# Side chains at the interface of a minibinder and a DUF7241 protein

The target is a DUF7241 domain-containing protein.

Target sequence: MSDADTARKNGWKVGTRLAGDEGRGETIIEITAVGEEHVLAKAISYAGRPAPYRESLWTFVYRDWREVPGA

Starting minibinder: SKREQDERDLKIVLKEAKKILKIIEAIKDPKAKKDFSKRLSFVVKQSIKAVKRGDFNKEEALFDLGNIAADIKNFYKKQQ

Computed backbone of the complex, before any changes:
Amino acid sequence: MSDADTARKNGWKVGTRLAGDEGRGETIIEITAVGEEHVLAKAISYAGRPAPYRESLWTFVYRDWREVPGA
Amino acid sequence: SKREQDERDLKIVLKEAKKILKIIEAIKDPKAKKDFSKRLSFVVKQSIKAVKRGDFNKEEALFDLGNIAADIKNFYKKQQ
Repeated sequence: MSDADTARKNGWKVGTRLAGDEGRGETIIEITAVGEEHVLAKAISYAGRPAPYRESLWTFVYRDWREVPGA
Repeated sequence: SKREQDERDLKIVLKEAKKILKIIEAIKDPKAKKDFSKRLSFVVKQSIKAVKRGDFNKEEALFDLGNIAADIKNFYKKQQ
């Protein structure tokens, strides 16, 4: 199942914010595009600090992602 | 100049990317190897383009590389 399929299955779309922790601090990402197979998102915070980082490819299966409020 | 600094910063990013590439090459799972390679290639190509445009930020590129490395570590943890 692709990352785009995961997003569609969960109802995650452009503007959805997801929180995930790789083991050293929570990253919040905002989805910027859902393609046929891939998802683009940018990190908007890391470990409690605002960090509007650039858009990149993200993979969901390696962290426990949860949807968080947009505002 | 900004371009000259960005080119020096890009060399740092490419050096880190090469370390991650060696880790990816050791992955036995062909789907995971392909997916991580695609993410790494995306970061490198995006960084080269950003230097040419003049909007490169080394910290953003290193953050992207750190996310790949962390996901590889978690990939191995999920195999246990």

All structures and binding outcomes here are computed rather than measured.

## The surface from target Y46 to Y62

Should the binder carry Q46Y, its predicted affinity falls steeply. On binder helix 2, Q46 lies against target R54 and hydrogen-bonds to it and to the backbone of target E55. Tyrosine still touches R54 but makes neither bond, and binder S47 loses its own bond to R54. The rigid ring probably cannot place a polar group where the amide does. The starting design remains the running best.

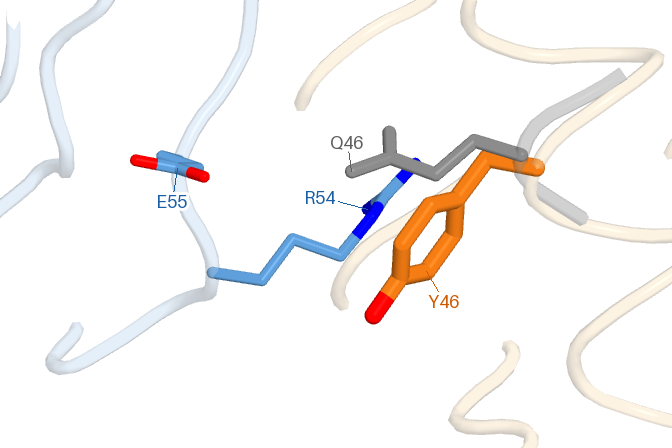
Q46Y beside target R54 and E55, with the old side chain gray, the new one orange and target residues blue. Only one of the repeated predictions is pictured each time, with dashes for its possible hydrogen bonds; only those that persist from model to model count as bonds in the text.

Introduced into this binder, F63V is a predicted setback for binding. From helix 3, F63 nestles among target A43, Y46, Y53 and W58, a largely aromatic patch. Valine reaches only target Y46 and P52, which suggests it is too short to cover the same surface.

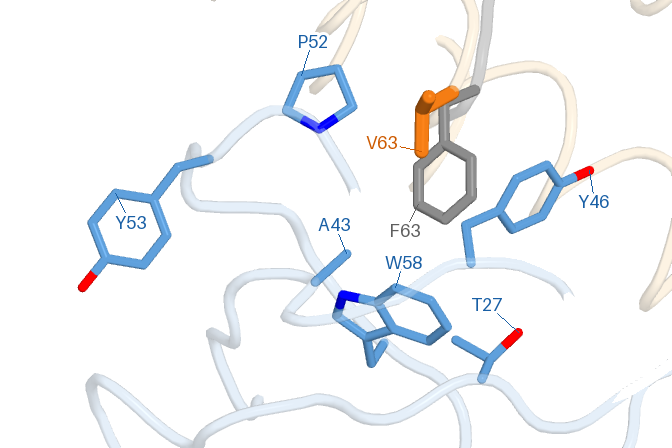
F63V with target A43, Y46, P52, Y53 and W58.

F75W yields a binder expected to grip the target less firmly than the running best. Either ring, at this position late in helix 3, rests against target Y62, so the direct contact does not explain the result. Neighboring binder N74 does lose a hydrogen bond to the backbone of target E22, perhaps because the larger indole nudges the helix.

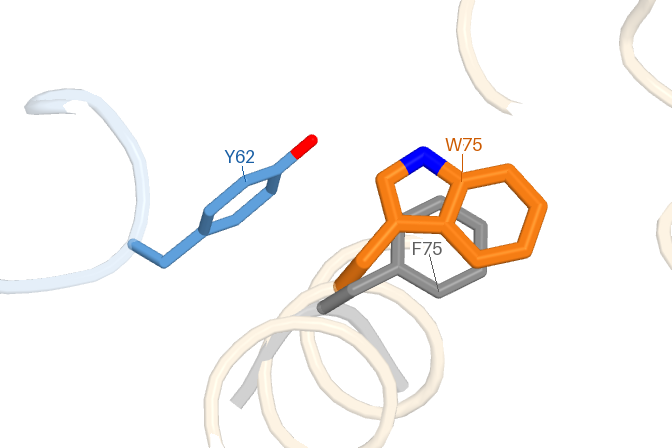
F75W next to target Y62.

E60V, when placed in the running best, shifts predicted binding sharply for the worse. Binder E60, on helix 3, lies along target Y53 and R54, where an acidic side chain complements the arginine. The valine variant cannot be placed reliably on the target, so we have no new contacts to read. Lost charge, shorter reach or valine's poor fit to helices could each contribute.

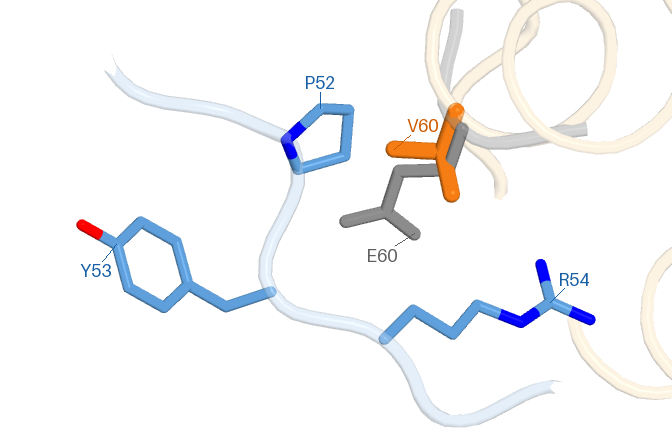
E60V with target P52, Y53 and R54.

In our computational screen, F36N is predicted to weaken binding. F36 on binder helix 2 sets its ring against target Y62, and asparagine exchanges that contact for a hydrogen bond. Meanwhile binder R39 loses its bond to target T59, and binder N74 its bond to the Y62 backbone. The new polar contact apparently does not repay those losses.

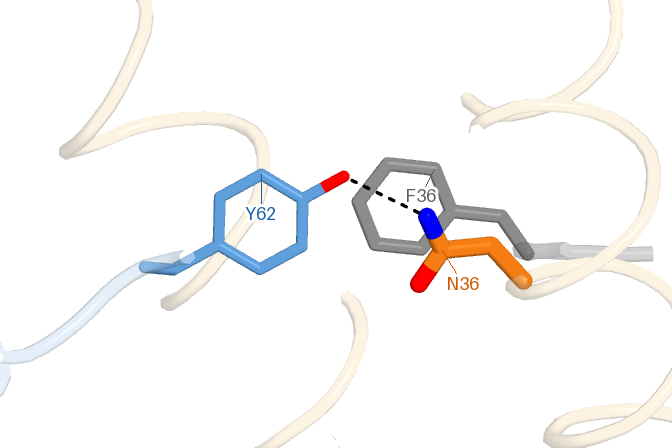
F36N next to target Y62.

Where A61I is made, the binder's modelled affinity slips. A61 on helix 3 only grazes target R54, and isoleucine finds no lasting contact with the target. Binder E60 gains a salt bridge to R54, but binder Q46 lets go of both R54 and the target's E55 backbone. The added bulk seems to rearrange the polar contacts nearby while contributing nothing of its own.

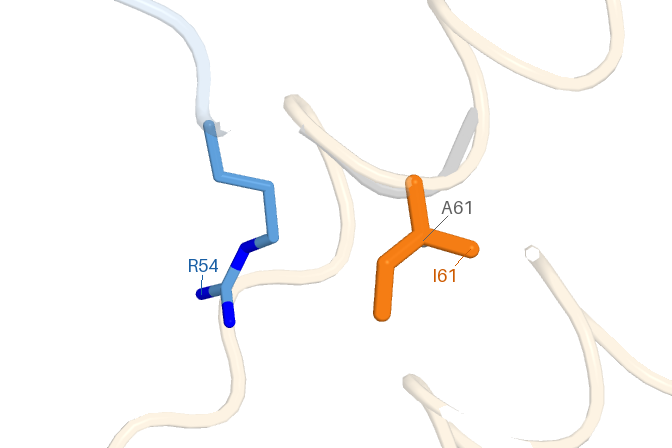
A61I near target R54.

Should the binder carry R39Y, its affinity is expected to fall. R39 stretches from helix 2 across target L57 and T59 and hydrogen-bonds to the threonine. Tyrosine covers the same residues without that bond, suggesting that arginine's polar tip matters as well as its long stem. The starting design is still the running best.

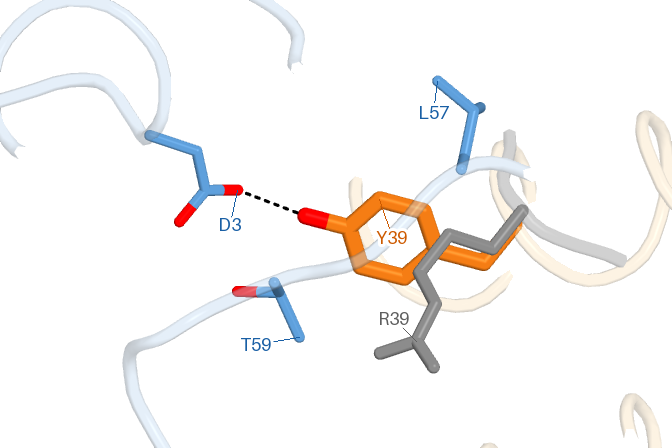
R39Y with target D3, L57 and T59.

## Around target W58, V61 and R63

Introduced into this binder, N67Q is a predicted improvement for binding. On helix 3, N67 leans on target W58 and hydrogen-bonds to target R63. Glutamine keeps both interactions and, being a methylene longer, also bonds to target T27. That reach is a plausible source of the gain, though other things move too. Binder A32 meets target Y62, binder D35 meets target T59 while approaching the like-charged target D3, and binder Q46 releases target R54 and E55. N67Q is carried forward.

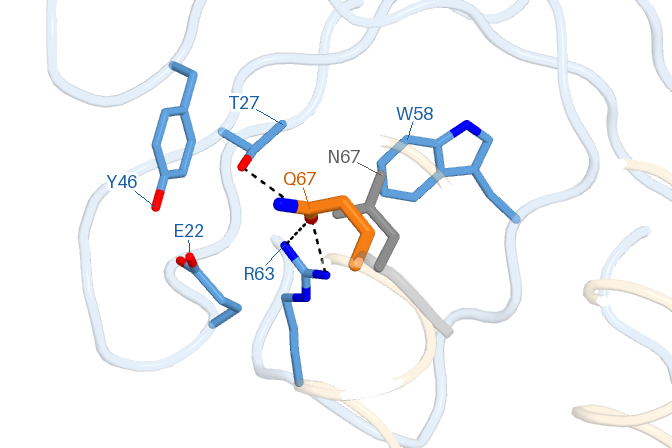
N67Q among target E22, T27, Y46, W58 and R63.

K78F yields a binder that, compared to the running best, is modelled to grip far less firmly. Near the end of helix 3, K78 donates a hydrogen bond to the backbone of target V61. Phenylalanine has no donor and settles against target Y62 instead. Binder A32 and D35 also lose their contacts with target Y62 and T59, so the ring may disturb an already well-occupied site.

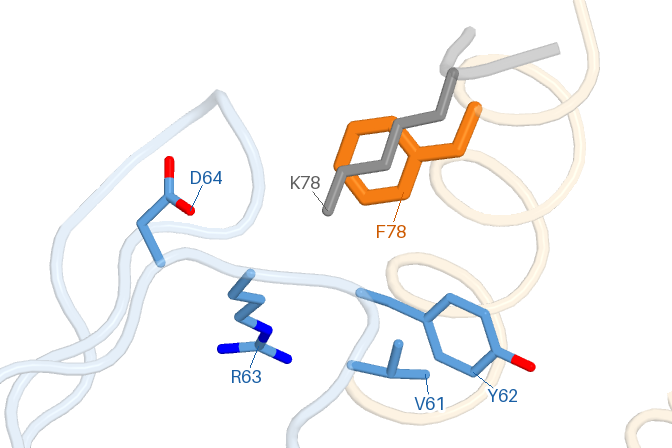
K78F with target V61, Y62 and R63.

## The edge at target H38

K38D, when placed in the running best, favorably shifts predicted binding. The lysine on helix 2 merely rests against target H38, whereas aspartate hydrogen-bonds to it, and no other contact changes. A short carboxylate is a natural partner for an imidazole NH, and it has less flexibility to give up on binding than lysine does. The running best now carries K38D+N67Q.

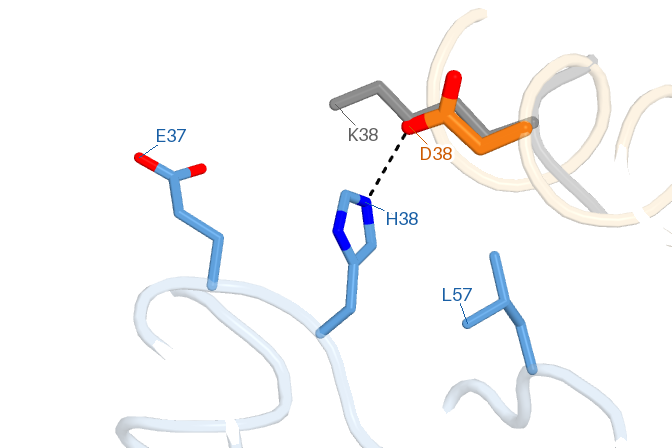
K38D beside target E37, H38 and L57.

## The target's aromatic patch and V61 backbone

In the computational screen, F63H is predicted to weaken binding. Histidine keeps the phenylalanine's contacts with target A43 and Y46 but loses Y53 and W58. The bond from binder Q67 to target T27, which comes and goes between models, reappears without rescuing the variant. A flat ring alone seems insufficient when it is smaller and more polar.

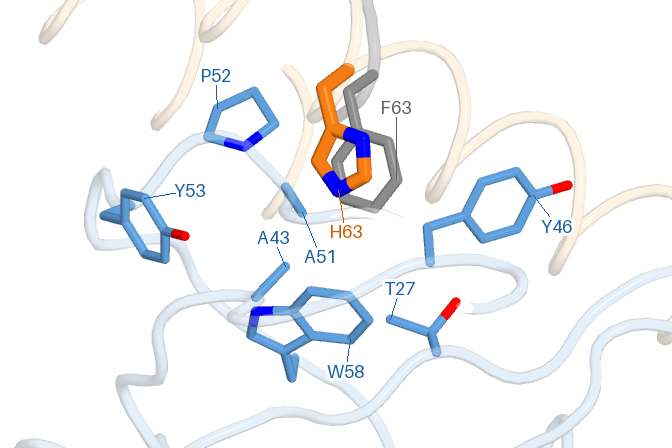
F63H with target A43, Y46, Y53 and W58.

Where K78W is made, computed affinity drops a long way. Like phenylalanine, tryptophan lies against target Y62 and gives up the lysine's bond to the V61 backbone. The indole has an NH, but it does not take over that bond. Both aromatics point to the same reading: a flexible, charged donor is worth more here than another ring on Y62.

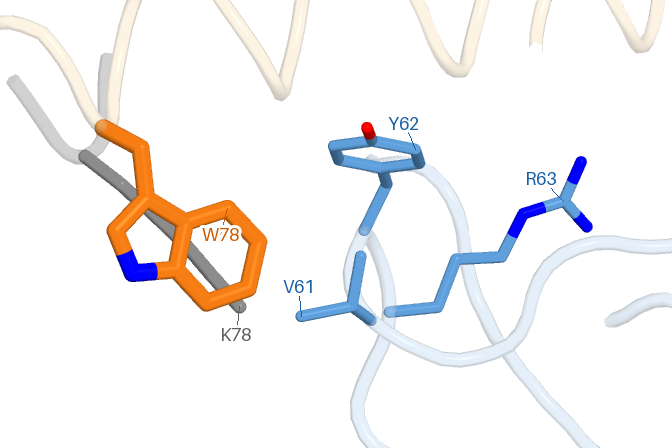
K78W with target V61, Y62 and R63.

Should the binder carry F63M, its predicted affinity declines. Methionine leaves target A43, Y46, Y53 and W58 and touches only P52. Binder E60 likewise slides from target Y53 to P52, and binder A70 parts from target E22. Taken with valine and histidine, this suggests that the patch needs phenylalanine's size, flatness and hydrophobicity together. The running best keeps F63.

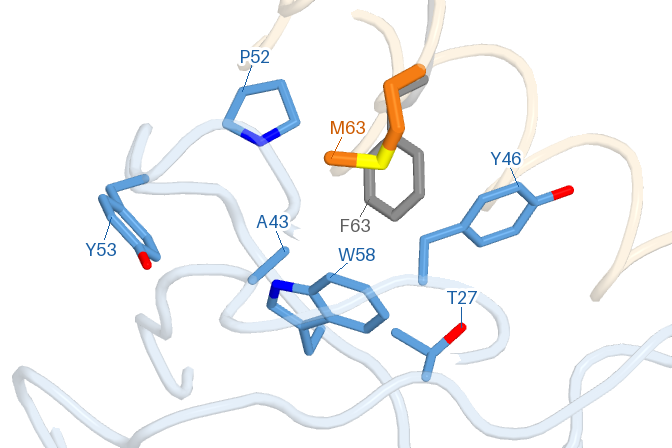
F63M among target A43, Y46, P52, Y53 and W58.

## The target loop at R54 and S56

Introduced into the running best, D64H is a computed improvement for binding. Binder D64, on helix 3, forms a salt bridge with target R54. Histidine instead hydrogen-bonds to the backbone of R54 and sits against target S56. The arginine loses its bond to binder S47, gains one to the backbone of binder D55, and comes near the like-charged binder R53. Farther off, binder R39 picks up target W58. A closer fit to the loop apparently outweighs the lost salt bridge, and the running best becomes K38D+D64H+N67Q.

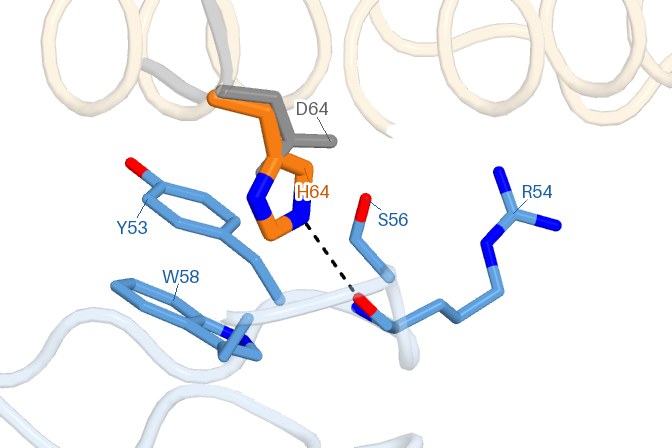
D64H with target Y53, R54, S56 and W58.

## Helix 2 against target T59 and Y62

D35N yields a binder predicted to grip about as firmly as the running best. Binder D35 touches target T59 and Y62 and hydrogen-bonds to the tyrosine, but sits close to the negative charge of target D3. Asparagine removes that repulsion and bonds to D3 and T59, while both it and binder A32 lose touch with Y62. Gains and losses seem to cancel, and the mutation is not kept.

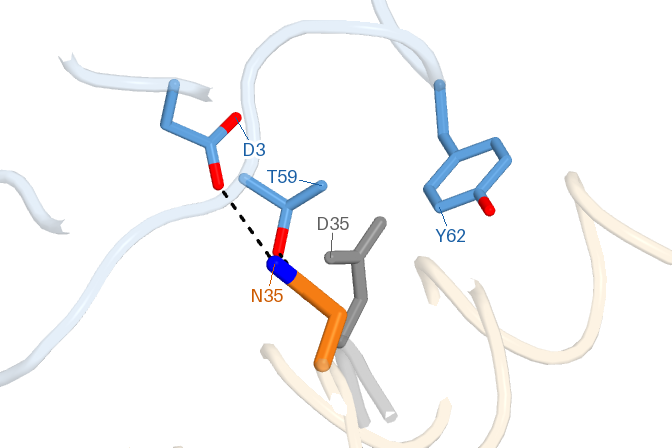
D35N with target D3, T59 and Y62.

F36L, when placed in the running best, leaves predicted binding roughly where it was. Leucine takes over the contact with target Y62, although binder A32 and D35 lose theirs. Asparagine fares worse at this position, albeit in an earlier background, so the requirement may be a nonpolar side chain, with or without a ring. F36 stays.

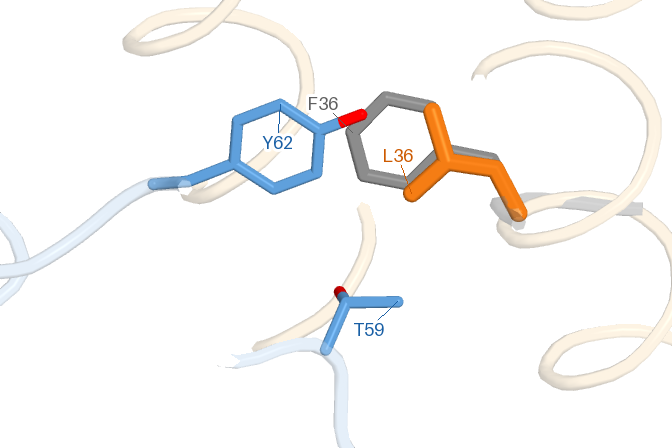
F36L beside target T59 and Y62.

## The interface as a whole

The best design overall carries K38D+D64H+N67Q and is predicted to bind far better than the start.

Final sequence: SKREQDERDLKIVLKEAKKILKIIEAIKDPKAKKDFSDRLSFVVKQSIKAVKRGDFNKEEALFHLGQIAADIKNFYKKQQ

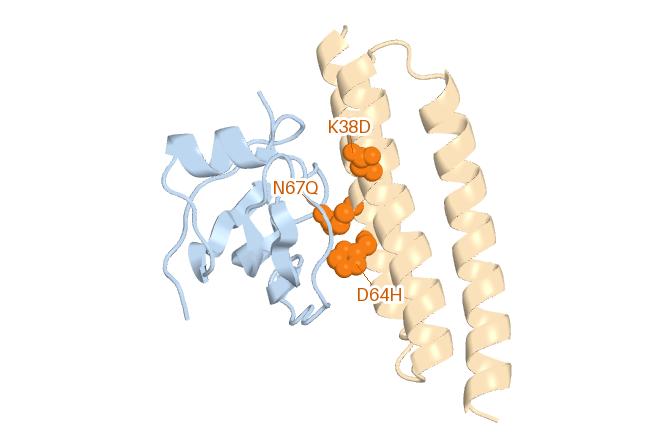
The final complex, with the target pale blue, the binder pale orange and the side chains changed by K38D+D64H+N67Q as orange spheres.

The predictions favor a binder that covers two aromatic sites on the target. The patch of A43, Y46, Y53 and W58 prefers phenylalanine at binder position 63 over the smaller, more polar or more flexible alternatives tried. Target Y62 favors a nonpolar side chain at binder 36, where leucine serves about as well as phenylalanine, and phenylalanine over tryptophan at binder 75.

Around those sites, the predictions favor polar groups with suitable reach: aspartate at binder 38 for target H38, histidine at 64 for the target's R54 backbone and S56, and glutamine at 67 to span target T27 and R63. They also favor keeping binder R39 against target T59, binder E60 against target Y53 and R54, and binder K78 on the backbone of target V61.

They disfavor replacing the hydrogen-bonding side chains at binder 39, 46 or 78 with large aromatics that touch the target without making those bonds, as well as valine at 60 and isoleucine at 61. The largest predicted penalties come at binder positions 46, 60 and 78, each from trading a long polar side chain for a more hydrophobic one.